# Shaping an antibody interface against ThiS

An aspartate sat in a loop of the thiamine biosynthesis protein ThiS, from an Oceanospirillaceae bacterium, placing a negative charge beside two helical stretches rich in polar side chains. This surface was the target for an antibody Fv. All structures and binding effects described here were computed rather than measured.

Target sequence: MHIMLNAQPISTPDNVSLEAFLQQQSNLPDQFAIAVNQSFVAQSLYGATPLKNGDEIELLVPMQGG

Starting binder: VH: EVQLVESGGGLVQPGGSLRLSCAASGFTFSDSDMHWVRQSPGKGLEWVARIDPEIGDTRYADSVKGRFTISADTSKNTAYLQMNSLRAEDTAIYYCSREKFFGPRILDYWGQGTLVTVSS VL: DIQMTQSPILLSASVGDRVTITCRASQDNIKWVAWYQQRTNGSPRLLIYSSDRLQSGVPSRFSGSRSGTDFTLTISSLQPEDEADYYCQQLSSGSATFGAGTKVEIK

Predicted starting complex, target first:
């Protein structure tokens, strides 16, 4: 299936969770928050958040540069 | 500084109950998941339970499901582990640990531990 | 369930030696692996997170790496204060799995 990460299409196996998807990504920043289809997903819920083909994931980096 | 202080350990008979407390300071308590991890004497580490204090989501190891309950009181910055129907194999040092806020999931701070002994 | 198979169980080395400890995850696509140090009578202390990122305040002689399902903790020049037990750990779906541990002794 295909997932949009910050508007970049990424191919991933079917039936992965948000947590599994994030662990597949290279070069993630040390701190980030996640929105799926414009809804914030708490860190505790990553593993309970299934992804569907065409889901839009936004990786948000809080408080950069101070 | 981040501090976690466990308390409530002690000697208890099989089938008994104990409630452990983990008093937290030095961070925004509701932002971080709280975990309990135990270590049997001479053995390694075993994860027990987790709670998200903000939304109340919980998870348990299979070995403790139905017997242990994790909870949090954000007004007291304290996580709890209610342990019921205790067995000899529950004998361990119990640590609480904080999950890093934002980003990859990891346990970055640990308390000193509290000893629970389950024996006749 | 994800298992973390850690080796060796016991490692005896001299001050100044390069020390390597390995964990193998039972599933692929695991990246959020941590390494902990536990000195005698102490609590676990985080050394490495996300396989290869050094925790703040940890000496730079500690490093981590990942190759597929194999995760490695390296101490580039062993110091006397590094005598401890070491554990790998993965965290997924709100649960954690630890390796069985490695005791590092100074000979």
């Amino acid at each position: 299936m295909h997932i949009m990460l910050n508007a970049q299409p990424i191919s991933t196996p079917d039936n992965v969770s948000l947590e599994a998807f994030l662990q597949q990504q290279s070069n993630l920043p040390d701190q980030f928050a996640i929105a799926v289809n414009q809804s914030f997903v708490a860190q505790s819920l990553y593993g309970a958040t299934p992804l569907k083909n065409g889901d839009e994931i936004e990786l948000l980096v809080p408080m950069q540069g101070g | 500084e981040v501090q976690l202080v466990e308390s409530g350990g002690g000697l208890v008979q099989p089938g008994g109950s104990l409630r452990l407390s983990c008093a937290a300071s030095g961070f925004t308590f509701s932002d971080s998941d709280m975990h309990w991890v135990r270590q049997s004497p001479g053995k390694g580490l075993e994860w027990v339970a987790r709670i998200d204090p903000e939304i109340g989501d919980t998870r348990y190891a299979d070995s403790v499901k139905g017997r242990f309950t994790i909870s949090a009181d954000t007004s007291k910055n304290t996580a709890y582990l209610q342990m019921n129907s205790l067995r000899a194999e529950d004998t361990a040092i119990y640590y609480c640990s904080r999950e890093k806020f934002f980003g990859p999931r990891i346990l970055d701070y640990w308390g000193q531990g509290t000893l629970v002994t389950v024996s006749s | 369930d994800i298992q973390m198979t850690q080796s060796p169980i016991l490692l005896s080395a001299s001050v100044g030696d390069r020390v390597t400890i390995t964990c193998r995850a039972s599933q692929d696509n695991i990246k959020w692996v941590a390494w902990y140090q536990q000195r005698t009578n102490g609590s676990p202390r985080l050394l490495i997170y996300s396989s290869d990122r050094l925790q703040s305040g940890v000496p730079s002689r500690f490093s981590g790496s990942r190759s597929g399902t194999d995760f490695t903790l390296t101490i580039s020049s062993l110091q006397p204060e590094d005598e401890a037990d070491y554990y790998c750990q993965q965290l997924s779906s709100g649960s954690a799995t630890f390796g069985a541990g490695t005791k590092v002794e100074i000979k």

Numbering runs sequentially along each chain. At the start, light-chain Y49 and R53 held that aspartate, target D30, while light-chain W32 rested against target E19, L22, Q23 and Y46. Heavy-chain D52 hydrogen-bonded to target S44, and the binder's CDR-H3 loop reached target F32 and Q43.

## CDR-H3 and its neighbours

In round 1, given heavy-chain F102->G, the model expected improved binding. The ring had lain against target F32, A33 and P62. Glycine gave up that packing but kept the backbone hydrogen bond to target Q43, while heavy-chain K100 and F101 gained bonds to target Q31. Its flexibility may have let the loop settle more comfortably. This design became the current lead.

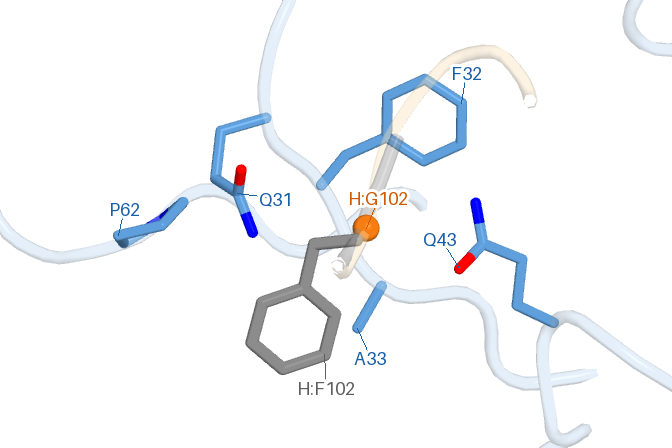
Heavy-chain F102->G beside target Q31, F32, A33, Q43 and P62, with the old side chain gray, the new orange and target residues blue. In every panel, a dashed line is a polar contact in that particular model; the text counts only contacts that most of the models share.

Carrying heavy-chain R50->Q and G103->Y with light-chain N29->Q and S93->K, the round 2 binder was probably far weaker than the current lead. No reliable pose emerged. Heavy-chain G103 had bonded through its backbone to target F32 and Q43, so tyrosine may have crowded a close approach, although the other replacements could share the blame.

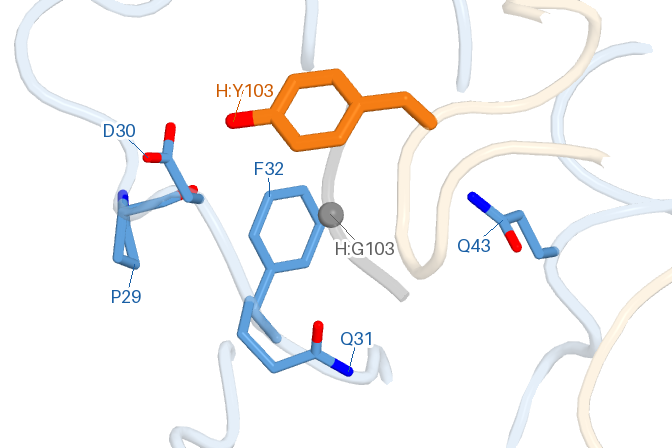
Heavy-chain G103->Y, overlaid on the earlier pose, near target D30, F32 and Q43.

In round 3, heavy-chain D57->Q and F101->E with light-chain S92->P likely made the binder much looser, and the model could not place it confidently. Heavy-chain F101 had made a backbone bond to target Q31, while the other two residues only grazed the target. An added acid near target D30, or a proline constraining CDR-L3, might have been responsible.

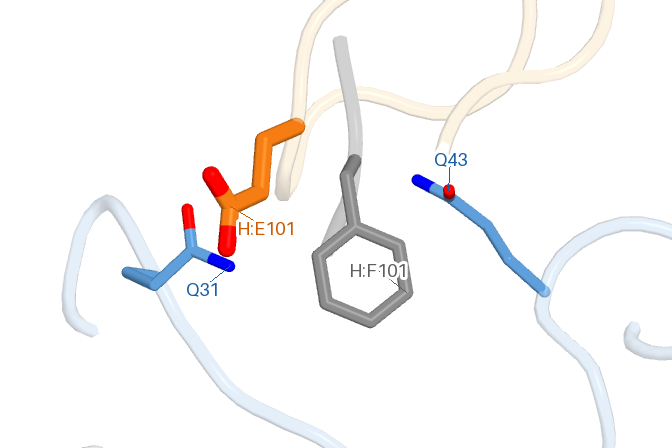
Heavy-chain F101->E, overlaid on the earlier pose, with target Q31 and Q43.

Given heavy-chain D33->Y and R105->Y in round 4, the model expected greatly diminished binding. Heavy-chain R105 had formed a salt bridge with target E19 and leaned on Q43, while heavy-chain D33 had brushed target S44. Two rings may have been too bulky here, but no dependable pose was available to show it.

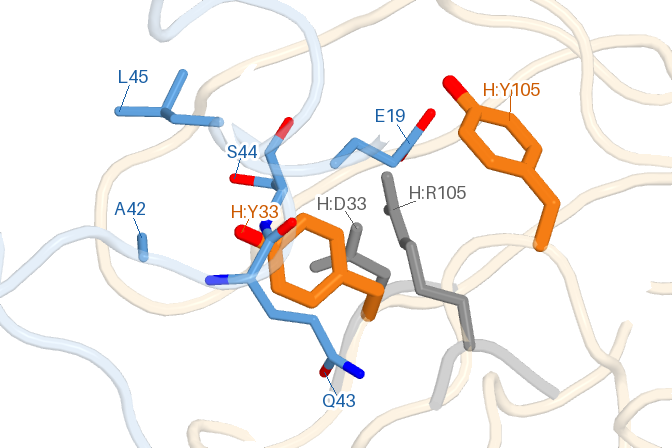
Heavy-chain D33->Y and R105->Y, overlaid on the earlier pose, near target E19, Q43 and S44.

## The light chain along the E19 to Q24 helix of ThiS

Carrying heavy-chain D31->N and light-chain K31->R, the round 5 binder was predicted to be stronger, and it became the current lead. Arginine preserved the lysine's packing and backbone bond at target Q23, and heavy-chain position 31 had no lasting contact in either form. Light-chain N29 and W32 lost packing against target Q24 and Y46, respectively, so the contacts did not explain the gain.

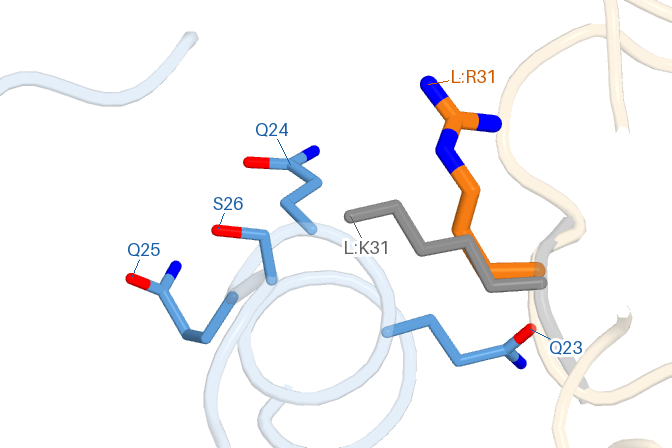
Light-chain K31->R alongside target Q23, Q24, Q25 and S26.

In round 6, heavy-chain F101->K with light-chain N29->T and G94->S made the modelled binder looser than the current lead. Threonine gained a backbone bond to target Q24, and serine stayed out of contact. Heavy-chain positions 100 and 101 lost their bonds to the target's D30 and Q31 segment, which new bonds to target Q43 perhaps failed to offset.

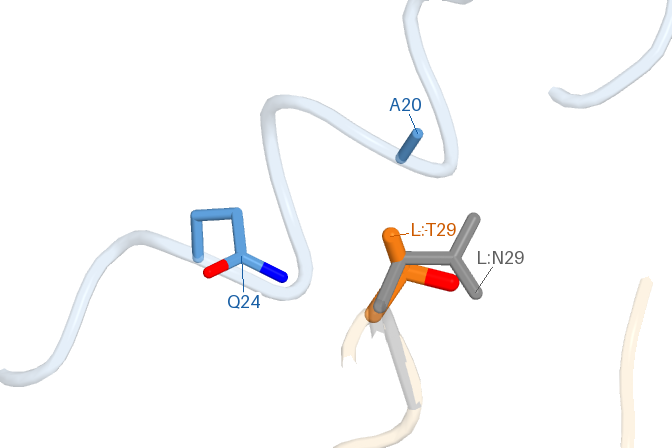
Light-chain N29->T near target A20 and Q24.

Given heavy-chain R105->P and I106->S with light-chain S93->T in round 7, the model expected improved binding. Serine had offered only a backbone bond to target E19. Threonine kept it, added hydrogen bonds to target E19 and the G47 backbone, and nestled against E19 and S44, plausibly helped by its extra methyl group. Neither new heavy-chain residue held a steady contact, so the salt bridge to target E19 appeared dispensable in this combination. All three replacements were carried forward.

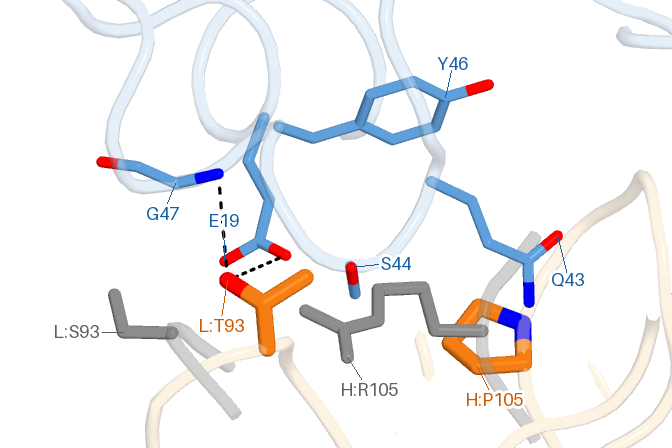
Light-chain S93->T and heavy-chain R105->P with target E19, Q43, S44 and G47.

## The target loop around D30

Carrying heavy-chain G103->A and light-chain R53->K, the round 8 binder was predicted to be far weaker. Lysine retained the salt bridge to target D30 but lost arginine's bond to the target L28 backbone, and light-chain Y49 let go of D30. Arginine's broad guanidinium group may have served two partners better than lysine could. Alternatively, alanine, though scarcely touching the target, may have distorted CDR-H3.

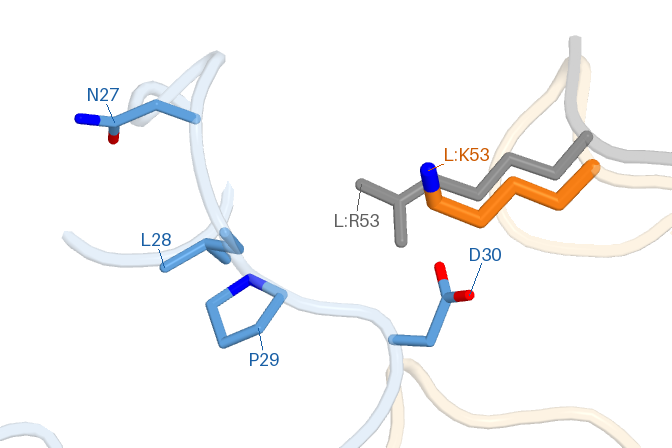
Light-chain R53->K facing target N27, L28, P29 and D30.

In round 9, heavy-chain P104->F and light-chain I30->Y likely loosened binding, according to the model. Both turned glancing contacts into packing, phenylalanine against target L28, D30 and F32 and tyrosine against target Q23. However, light-chain R31 and W32 lost packing on target Q23 and E19, respectively, suggesting that the rings gained their places at their neighbours' expense.

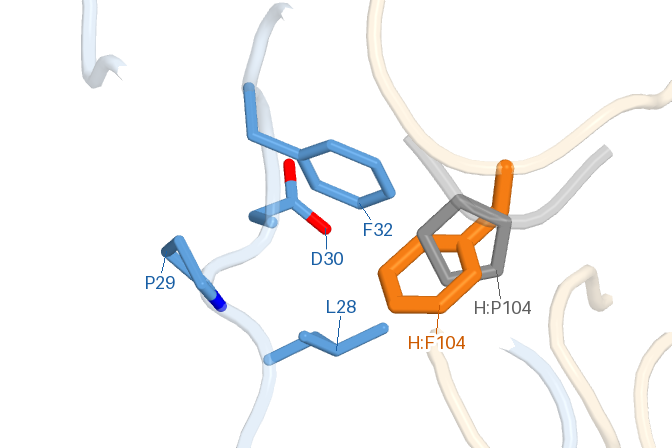
Heavy-chain P104->F beside target L28, P29, D30 and F32.

## The heavy chain around target Q43 to L45

Given heavy-chain D52->V alone in round 10, the model expected sharply diminished binding and found no convincing pose. Aspartate had both touched and hydrogen-bonded to target S44. Valine's side chain could not make that bond, which pointed to a need for a polar partner here.

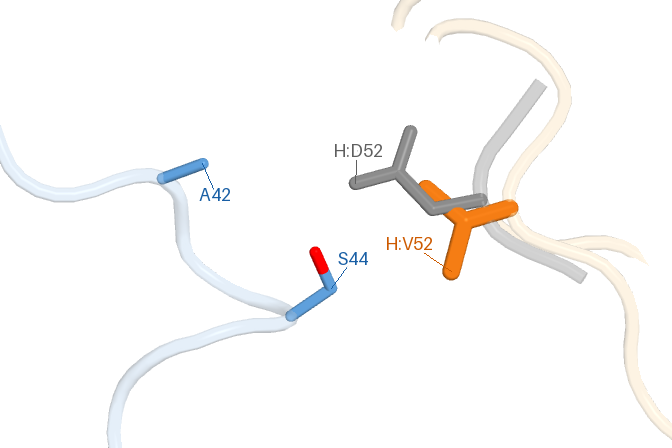
Heavy-chain D52->V with target A42 and S44.

Carrying heavy-chain S32->H and F101->K with light-chain N29->T and G94->S, the round 11 binder was predicted to be stronger, and it became the current lead. Contacts at the replaced positions were unchanged, although heavy-chain G103 gained a backbone bond to target Q43. Three of these replacements had fared worse in round 6. Either the histidine or the background inherited from round 7 could have made the difference.

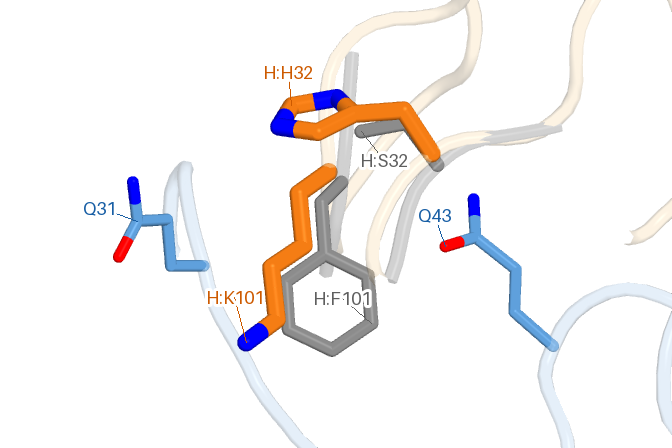
Heavy-chain F101->K and S32->H with target Q31 and Q43.

In round 12, heavy-chain R50->F with light-chain R31->Q and R53->N made the modelled binder far looser. It adopted a different pose, with phenylalanine against target H2 and glutamine skimming target Q8. The two light-chain arginines had held target Q23, Q24, L28 and D30, so their removal may have unmoored the original arrangement.

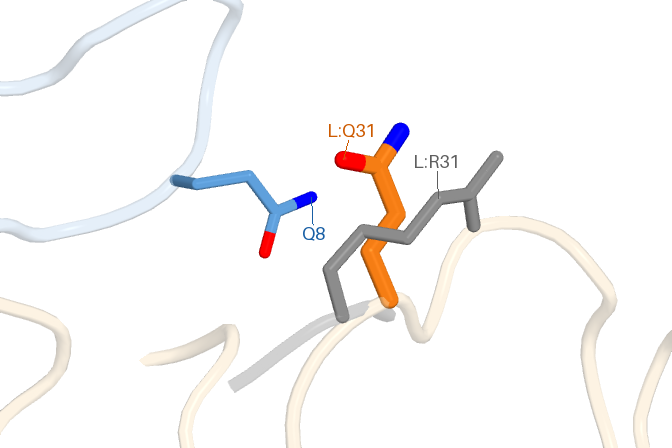
Light-chain R31->Q near target Q8, with the old binder overlaid on the new pose.

Given heavy-chain E54->G in round 13, the model expected essentially unaltered binding. Neither residue engaged the target steadily, which fitted the outcome, and the current lead kept its glutamate.

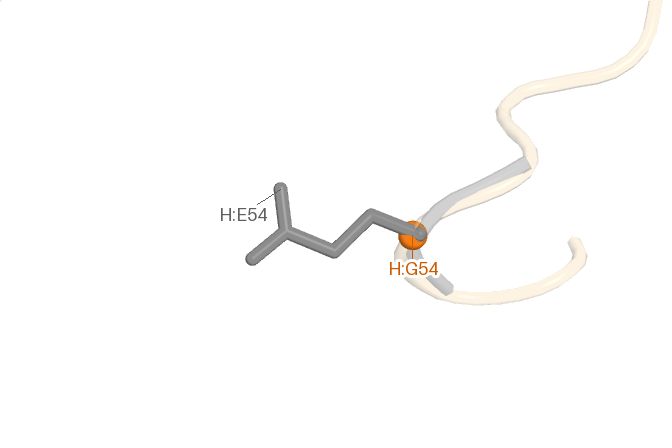
Heavy-chain E54->G, with no target residue near enough to draw.

Carrying heavy-chain D57->I and light-chain Y49->R, the round 14 binder was predicted to be weaker. Isoleucine rested on target L45 as aspartate had. Arginine exchanged the tyrosine's hydrogen bond and packing at target D30 for a salt bridge, perhaps a poor trade when light-chain R53 already supplied a positive charge.

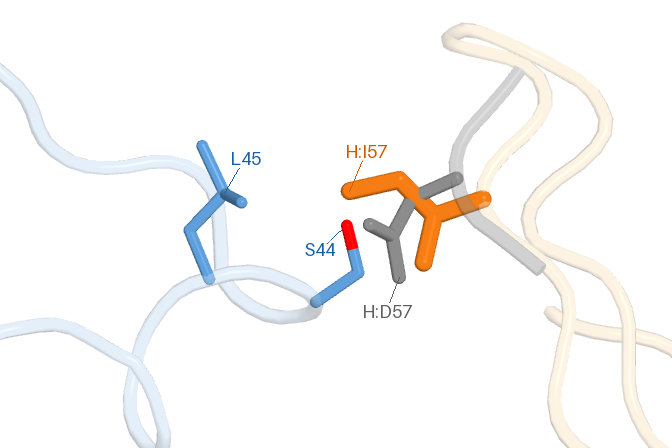
Heavy-chain D57->I beside target S44 and L45.

In round 15, heavy-chain R50->Q and G102->Q made the binder much looser in the prediction. Heavy-chain Q102 restored packing on target F32 and A33, but heavy-chain position 50 lost its faint contact with target S44, and heavy-chain D57 left target L45. As in round 1, a side chain at position 102 seemed unhelpful, though its effect was not isolated here.

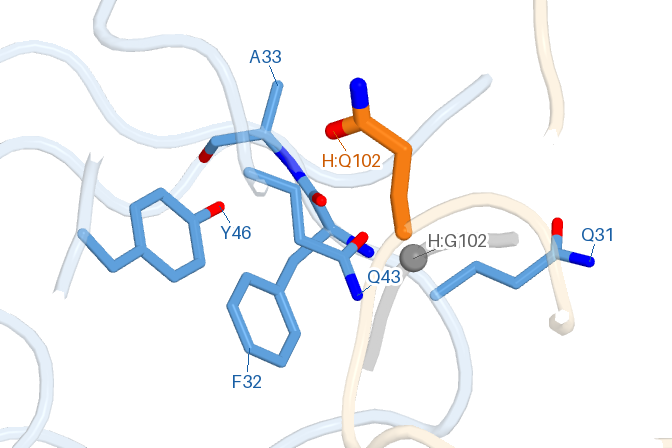
Heavy-chain G102->Q among target Q31, F32, A33, Q43 and Y46.

## CDR-L1 against target L22 and Q23

Given heavy-chain D52->N and D57->Y with light-chain W32->R and R53->L in round 16, the model expected greatly diminished binding. Asparagine kept the bond to target S44, and tyrosine covered target S44 and L45. Arginine bonded to the target backbone at L22, Q23 and Q25 but surrendered tryptophan's broad packing on the helix, while leucine lost the bonds to target L28 and D30. Light-chain T29 and R31 also lost backbone bonds, making the light chain the likelier source of trouble.

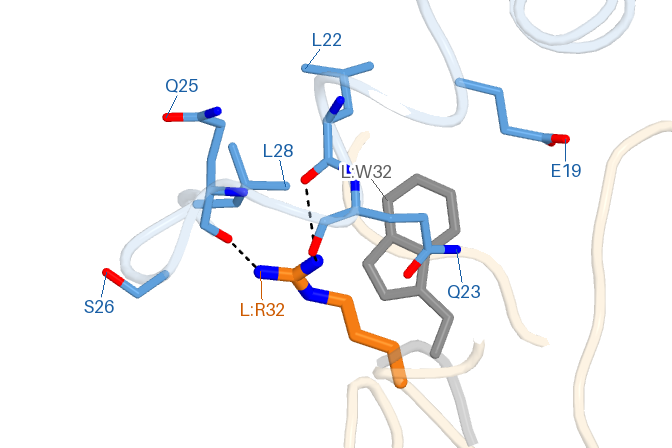
Light-chain W32->R with target E19, L22, Q23, Q25 and L28.

## The whole interface

The best design came from round 11 and accumulated the replacements of rounds 1, 5, 7 and 11. It was predicted to bind far better than the starting Fv, with a confidently modelled interface.

Final binder: VH: EVQLVESGGGLVQPGGSLRLSCAASGFTFSNHDMHWVRQSPGKGLEWVARIDPEIGDTRYADSVKGRFTISADTSKNTAYLQMNSLRAEDTAIYYCSREKKGGPPSLDYWGQGTLVTVSS VL: DIQMTQSPILLSASVGDRVTITCRASQDTIRWVAWYQQRTNGSPRLLIYSSDRLQSGVPSRFSGSRSGTDFTLTISSLQPEDEADYYCQQLSTSSATFGAGTKVEIK

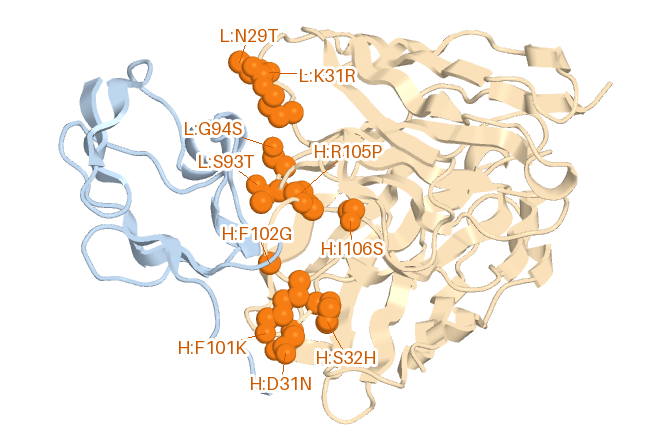
The final complex, with the target pale blue, the binder pale orange and side chains that differ from the start as orange spheres.

On the light chain, the predictions favored tyrosine at 49 and arginine at 53 around target D30, and a broad tryptophan ring at 32 over target E19, L22 and Q23. Light-chain R31 supplied a long polar side chain for target Q23 and Q24, while light-chain T93 combined packing and hydrogen bonding at target E19. On the heavy chain, they favored aspartate at 52 for target S44, and glycines at 102 and 103 whose backbones bonded to target Q43, with heavy-chain I55 and D57 resting on target L45.

The predictions argued against adding bulk at heavy-chain positions 102 to 104, putting a nonpolar side chain at heavy-chain 52, or replacing the light-chain pair around target D30. The preferences at heavy-chain 52 and 102 rested on single replacements, whereas the others were inferred from contacts and grouped changes.